Interviewer: The target is a zinc-binding domain-containing protein from Sphingosinicellaceae: MPERKFPDTWVHQHRVHDAGLLGYTVELTCPGCGRVRGFDPYALWWLFEQRGWDDRLKHVPRRFRCTPCYIARRRVVRPTLRITNDPATDDTLKRPDALTWKKSVKRRQT

The starting binder is a nanobody: QVQLQESGGGLVQAGGSLRLSCAASGRTDSIYSVGWFRQAPGKEREFVAAISWRGSSTNYADSVKGRFTISRDNAKNTVYLQMNSLKPEDTAVYYCAARSFSNRAGYYAYWGQGTQVTVSS

Computed backbone of the complex, before any changes:
Amino acid sequence: MPERKFPDTWVHQHRVHDAGLLGYTVELTCPGCGRVRGFDPYALWWLFEQRGWDDRLKHVPRRFRCTPCYIARRRVVRPTLRITNDPATDDTLKRPDALTWKKSVKRRQT
Amino acid sequence: QVQLQESGGGLVQAGGSLRLSCAASGRTDSIYSVGWFRQAPGKEREFVAAISWRGSSTNYADSVKGRFTISRDNAKNTVYLQMNSLKPEDTAVYYCAARSFSNRAGYYAYWGQGTQVTVSS
């Protein structure tokens, strides 16, 4: 099994798009109940692109809440984030097509 | 579809340097990122460094930060791992691996044969 630990400093300096460039899963964990969602990086990037959201990884958690914790405790609980080499487990988001991704890489290279 | 060939391994004294190369051939336009991994005898394979095939994103394992540098030469379809300040615990077989857009996150579909790096004290 590949090594799964990545430095916190990488997360603070990078974007969802960078996770896509390297093929990393973006994992969100609820600190309240331990619920884990592993997002495919291309699909997560596409969601942020379609919404016009800043895709810096340090800002990703603010777009999510833990629904079980809200229902059980009436509290908005934001996830913590790490990147991993584990397979993505969330199936609620769709990837962009490959051309859309390829164009995004050219655009960001400037 | 993609073939990877490592080179540059060998024997070096602690504190020394080596540069590994990973030459890609075949359908190299399908490559999205290349990673270096290593495996010492009796240990699990571990991540070392990765670089995007396009763009400018890199990542390093904590154990190699500041000592190893991954880079790429687009004209040669080659990825390099510059290893400085080598330690005996860096001794391992080093593998390069590549992934495409269609691969699941965390999965590398293509692997080289490996090159031995031995760091003596």

Where do they meet?

Designer: Numbering each chain sequentially, the binder's CDR1 and CDR2 loops meet target Leu22, with CDR2 also reaching Trp10 and Leu21. CDR3 lies against target Gly23, Pro41, Tyr42 and Pro87. All structures and binding effects here are a model's presumably reasonable guesses, not measurements.

Interviewer: What comes of valine in place of Ser57 and lysine in place of Arg99 in the binder?

Designer: They are predicted to stabilize the complex greatly, and this variant becomes the parent sequence. Valine trades serine's contact with target Leu21 for Asp18 and keeps Leu22, which plausibly suits a nonpolar neighbor. Lysine preserves arginine's hydrogen bonds to the target backbone at Leu22 and Gly23, while binder Arg54 gains one to target Gln109. Neither edit can take sole credit.

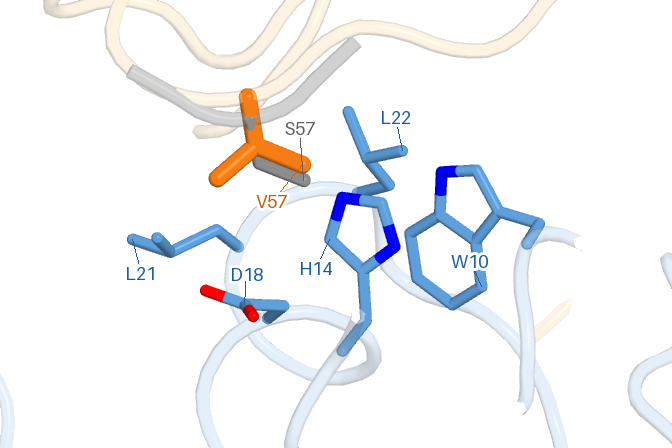
Valine (orange) in place of Ser57 (gray), with target residues including Asp18, Leu21 and Leu22 in blue. These views use one predicted model apiece and draw its polar contacts as dashes; the discussion ignores those that don't recur across predictions.

Interviewer: And tyrosine in place of Val57, with leucine in place of Ala105?

Designer: That variant comes out far behind in the prediction, with no reliable binding pose. Valine rests against target Asp18 and Leu22, and alanine against Thr25 and Pro41, where larger side chains may not fit.

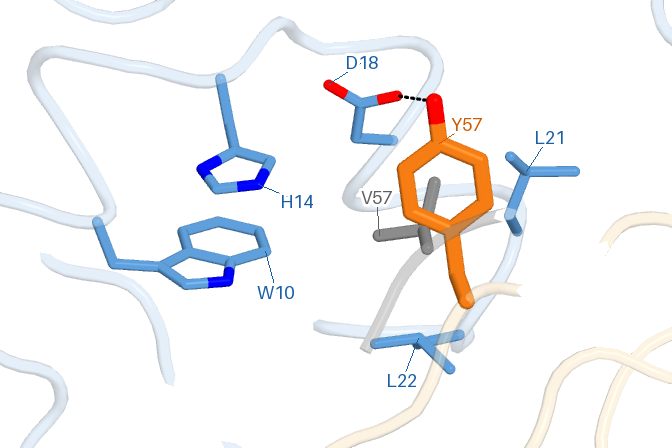
Tyrosine in place of Val57, with target Asp18, Leu21 and Leu22.

Interviewer: What about leucine in place of Ala50 and arginine in place of Asn59?

Designer: The predicted effect is negative. Leucine presses against target Leu22 and Tyr24, which alanine only grazes, and arginine adds a salt bridge to target Asp8. However, asparagine's hydrogen bond to target Tyr24 disappears, perhaps outweighing those gains.

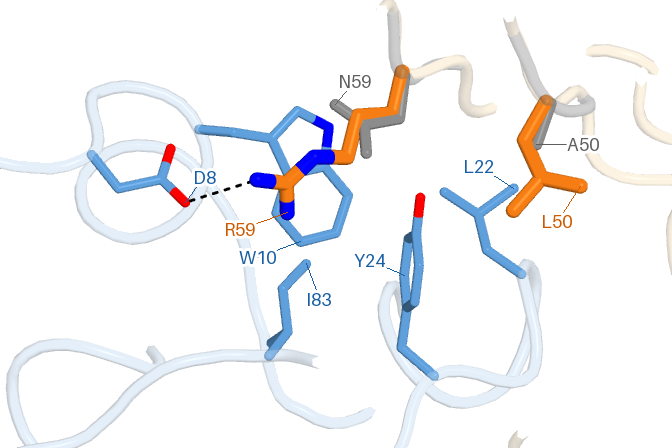
Leucine in place of Ala50 and arginine in place of Asn59, with target Asp8, Leu22 and Tyr24.

Interviewer: Glutamate in place of Lys99, and serine in place of Ala105?

Designer: They are predicted to destabilize the complex severely, leaving its arrangement uncertain. Glutamate cannot donate lysine's hydrogen bonds to the target backbone, and serine puts a hydroxyl where alanine meets target Thr25 and Pro41. Either could be responsible.

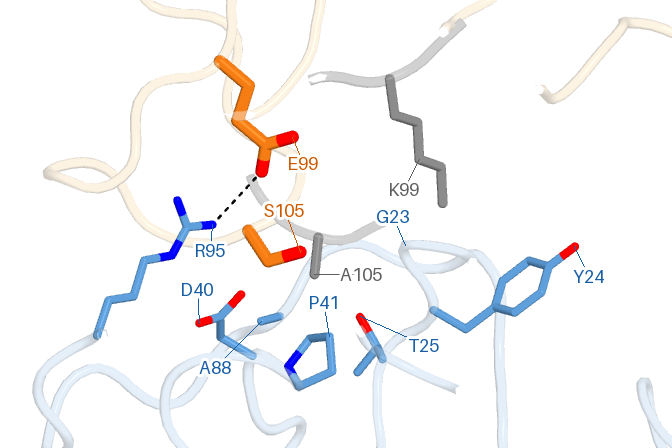
Glutamate in place of Lys99 and serine in place of Ala105, with target Gly23, Thr25 and Pro41.

Interviewer: How about valine in place of Tyr32 and histidine in place of Arg54?

Designer: This variant comes out far ahead in the prediction and becomes the parent sequence. Tyrosine's packing against target Tyr42 and Trp101 and arginine's hydrogen bond to target Gln109 give way to glancing contacts. Elsewhere, binder Lys99 gains a hydrogen bond to target Asn85, binder Arg104 meets target Pro87, and binder Ala105 bonds backbone to backbone with target Ala88. The benefit may therefore be indirect, through CDR3 settling differently.

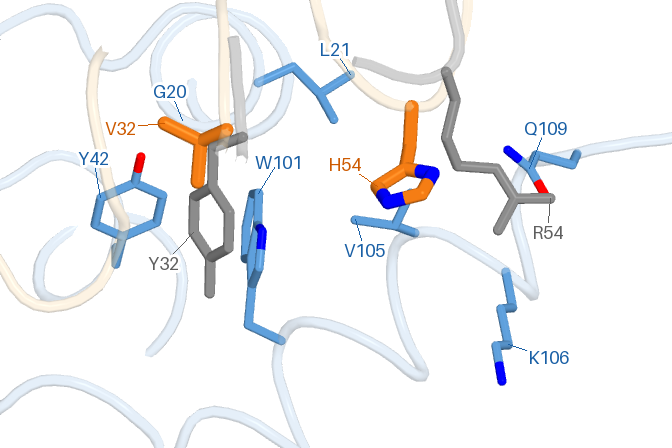
Valine in place of Tyr32 and histidine in place of Arg54, with target Tyr42, Trp101 and Gln109.

Interviewer: And tyrosine in place of Lys99, with asparagine in place of Tyr108?

Designer: The pair is predicted to destabilize the complex. The new tyrosine touches target Asn85 but lacks lysine's hydrogen bonds to Leu22, Gly23 and Asn85, a likely cost. Asparagine gives up only a faint contact with target Asn85.

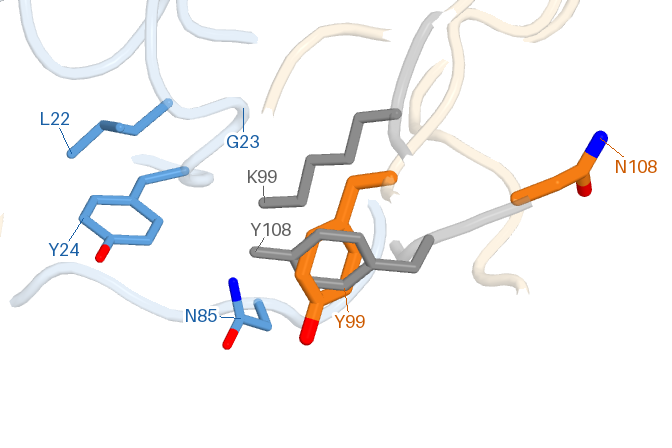
Tyrosine in place of Lys99 and asparagine in place of Tyr108, with target Leu22, Gly23 and Asn85.

Interviewer: What of valine in place of Thr58 and tyrosine in place of Ala105?

Designer: That comes out behind in the prediction. Valine keeps the backbone hydrogen bond to target Trp10, but tyrosine loses alanine's contacts with target Asp40, Pro41 and Ala88. Binder Arg104 and Gly106 lose contacts too, suggesting that the ring displaces the loop.

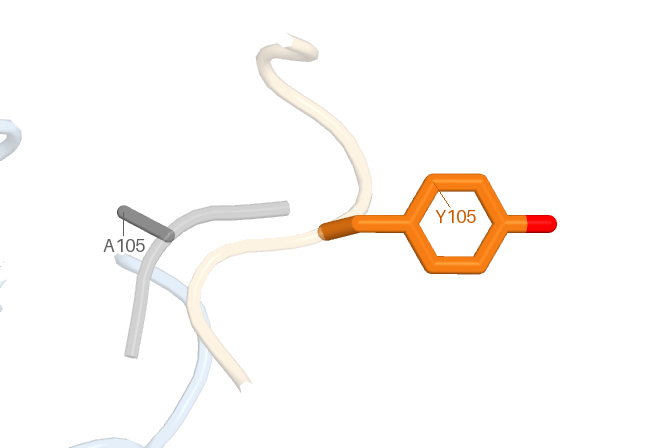
Tyrosine in place of Ala105, with the old binder laid onto the new pose and no target residue close enough to draw.

Interviewer: Leucine in place of Gly55, and glutamate in place of Phe101?

Designer: The predicted effect is positive, giving a new parent sequence. Where glycine just brushes target Gln109, leucine nestles against Leu21, Val105, Arg108 and Gln109. Glutamate surrenders phenylalanine's packing, including on target Tyr42 and Trp101, and its backbone hydrogen bond to Arg95. Burying the leucine may more than repay that loss.

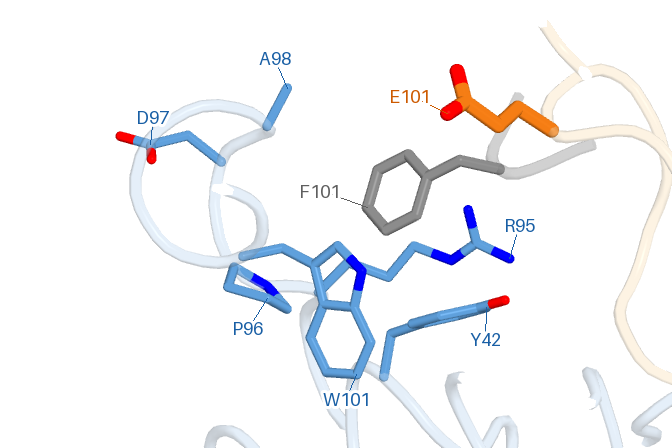
Glutamate in place of Phe101, with target Tyr42, Arg95 and Trp101.

Interviewer: How do phenylalanine in place of Ile51 and asparagine in place of Arg104 fare?

Designer: They come out far behind in the prediction, without a dependable pose. Isoleucine hardly reaches target Leu22, so a ring there might disturb the nanobody's own packing. Arginine's contact with target Pro87 may also be missed.

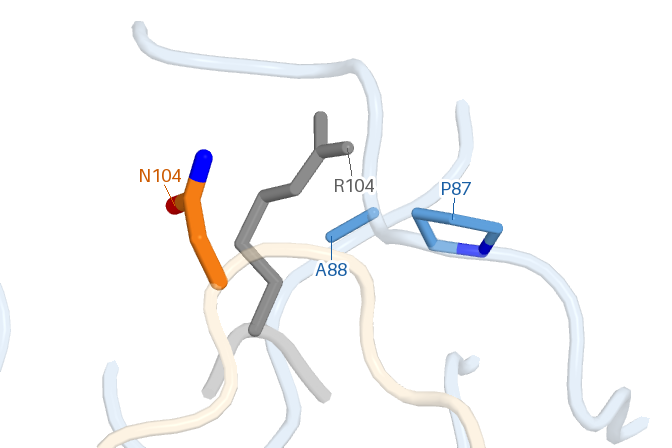
Asparagine in place of Arg104, laid onto the parent's pose, with target Pro87 and Ala88.

Interviewer: And phenylalanine in place of Ile51 with tyrosine in place of Ala105?

Designer: The predicted effect is strongly negative, and the binder cannot be placed confidently. Rings replace a marginal contact with target Leu22 and a small side chain against target Pro41. Crowding is plausible, but neither edit appears alone.

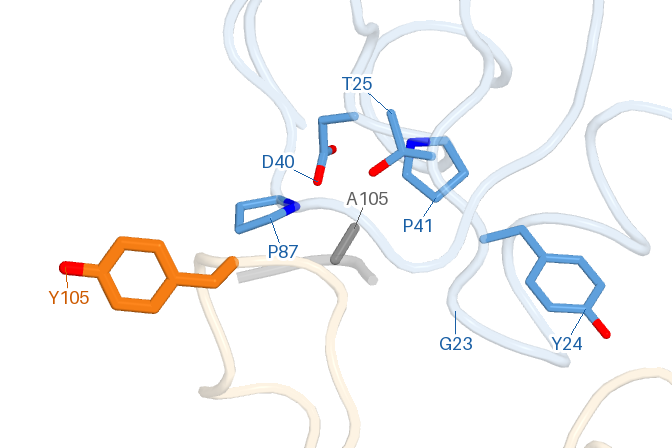
Tyrosine in place of Ala105, laid onto the parent's pose, with target Thr25, Asp40 and Pro41.

Interviewer: Valine in place of Ile51, and proline in place of Ala105?

Designer: The predicted effect is about neutral, so the parent sequence stays. Valine skims target Leu22 as isoleucine does, while proline keeps target Pro41 and adds Tyr42. Compact nonpolar residues seem tolerated at both positions.

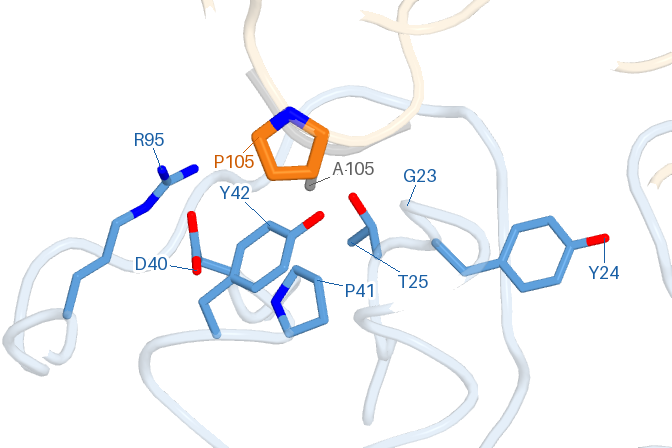
Proline in place of Ala105, with target Pro41 and Tyr42.

Interviewer: What about serine in place of Val57 and leucine in place of Thr58?

Designer: Together they are predicted to destabilize the complex. Serine hydrogen-bonds to target Asp18, where valine packs, and touches Leu21 and Leu22. Leucine retains the backbone bond to target Trp10. The contacts don't clearly explain the decline.

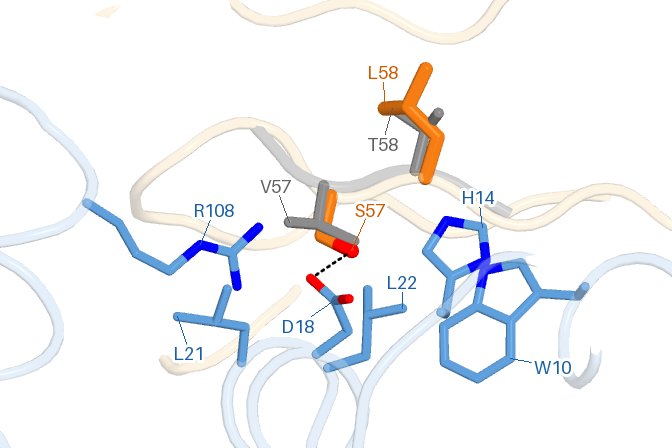
Serine in place of Val57 and leucine in place of Thr58, with target Trp10, Asp18 and Leu22.

Interviewer: And threonine in place of Asn59, with aspartate in place of Gly106?

Designer: The variant comes out behind in the prediction. Threonine still touches target Trp10 but drops the hydrogen bond to Tyr24, and aspartate loses glycine's backbone bond to target Gly23. Binder Lys99 also loses its bond to target Leu22. New contacts at the target's N-terminus apparently don't compensate.

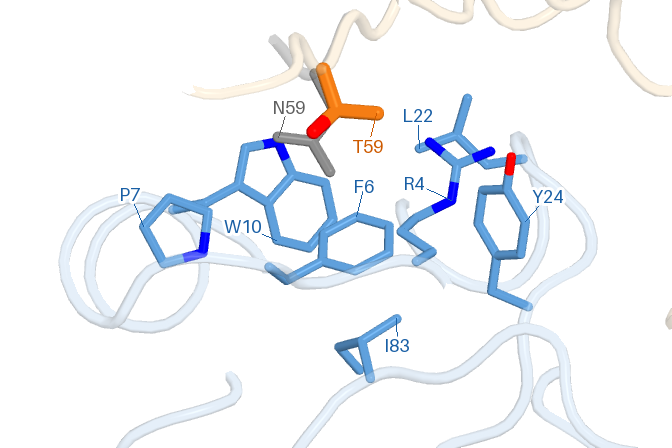
Threonine in place of Asn59, with target Phe6, Trp10 and Tyr24.

Interviewer: Tyrosine in place of Ile51, and histidine in place of Gly106?

Designer: These are predicted to destabilize the complex greatly, and no trustworthy pose emerges. Glycine's backbone bond to target Gly23 may need a close approach that side chains obstruct. Tyrosine could crowd the binder where isoleucine scarcely meets the target.

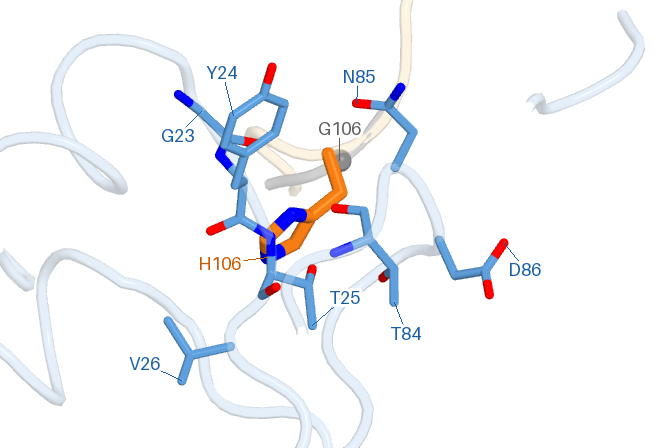
Histidine in place of Gly106, laid onto the parent's pose, with target Gly23, Tyr24 and Asn85.

Interviewer: How about proline in place of Leu55 and tyrosine in place of Val57?

Designer: The predicted effect is strongly negative, with the pose unresolved. Proline may bend CDR2 and forfeit leucine's packing around target Leu21 and Val105. Tyrosine may again be too large for valine's spot beside target Asp18 and Leu22.

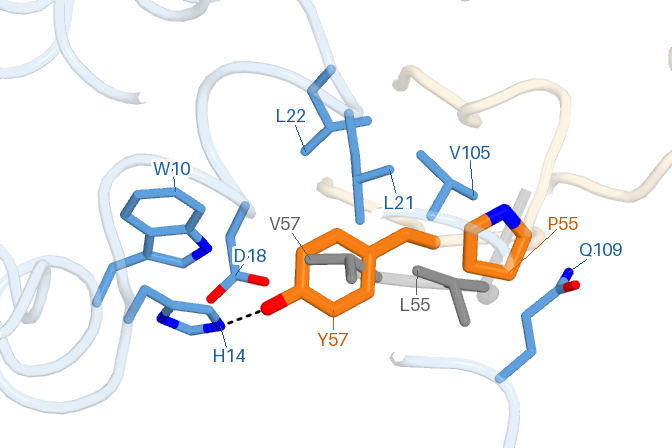
Proline in place of Leu55 and tyrosine in place of Val57, with target Asp18, Leu22 and Val105.

Interviewer: And histidine in place of Ser52, with isoleucine in place of Arg104?

Designer: That variant comes out far behind in the prediction. Histidine keeps serine's contact with target Leu21 but loses Leu22, and isoleucine only grazes target Pro87, where arginine packs. These modest changes don't fully explain so large a drop.

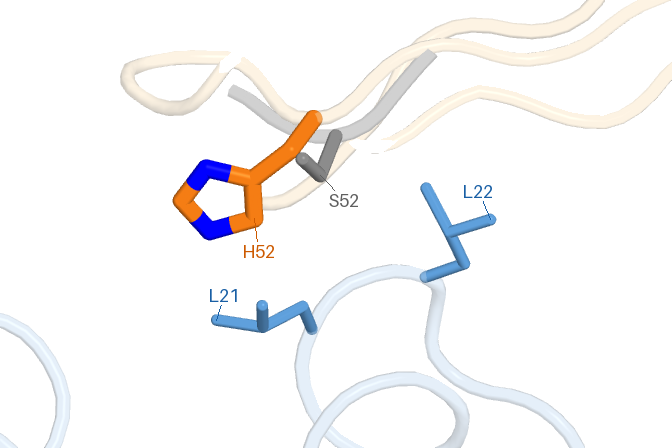
Histidine in place of Ser52, with target Leu21 and Leu22.

Interviewer: Which design is best overall?

Designer: The one carrying Val32, His54, Leu55, Val57, Lys99 and Glu101 comes out far ahead of the start in the prediction, with a confidently modelled interface: QVQLQESGGGLVQAGGSLRLSCAASGRTDSIVSVGWFRQAPGKEREFVAAISWHLSVTNYADSVKGRFTISRDNAKNTVYLQMNSLKPEDTAVYYCAAKSESNRAGYYAYWGQGTQVTVSS

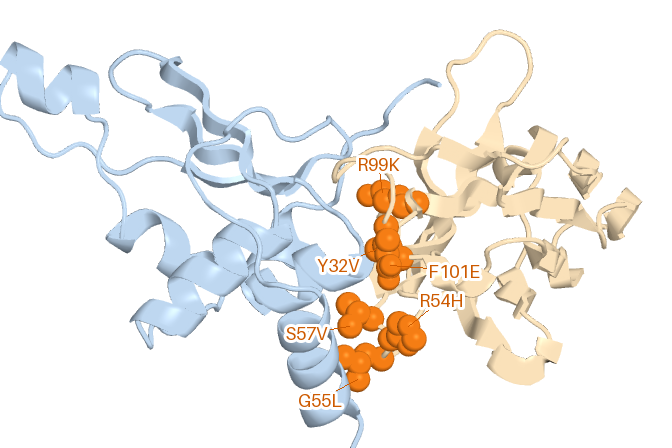
The final complex, target pale blue and binder pale orange, with side chains that differ from the start as orange spheres.

Interviewer: So what does this target want from a binder?

Designer: The predictions favor hydrogen bonds along target Leu22, Gly23 and Tyr24, surrounded by close packing. Binder Ser33, Lys99 and Gly106 bond to that stretch's backbone, and binder Asn59 to its tyrosine. That suggests keeping a long hydrogen-bond donor at 99, asparagine at 59 and glycine at 106. Binder position 58 holds target Trp10 through its backbone.

For packing, they favor aliphatic residues at binder 55 and 57 against the target's helices, a small residue at 52, arginine at 104 against target Pro87, and alanine or proline at 105 against target Pro41. They disfavor aromatic rings at 51, 52, 57 and 105, proline at 55, and glutamate or tyrosine at 99. Because the edits come in pairs, each preference remains an inference.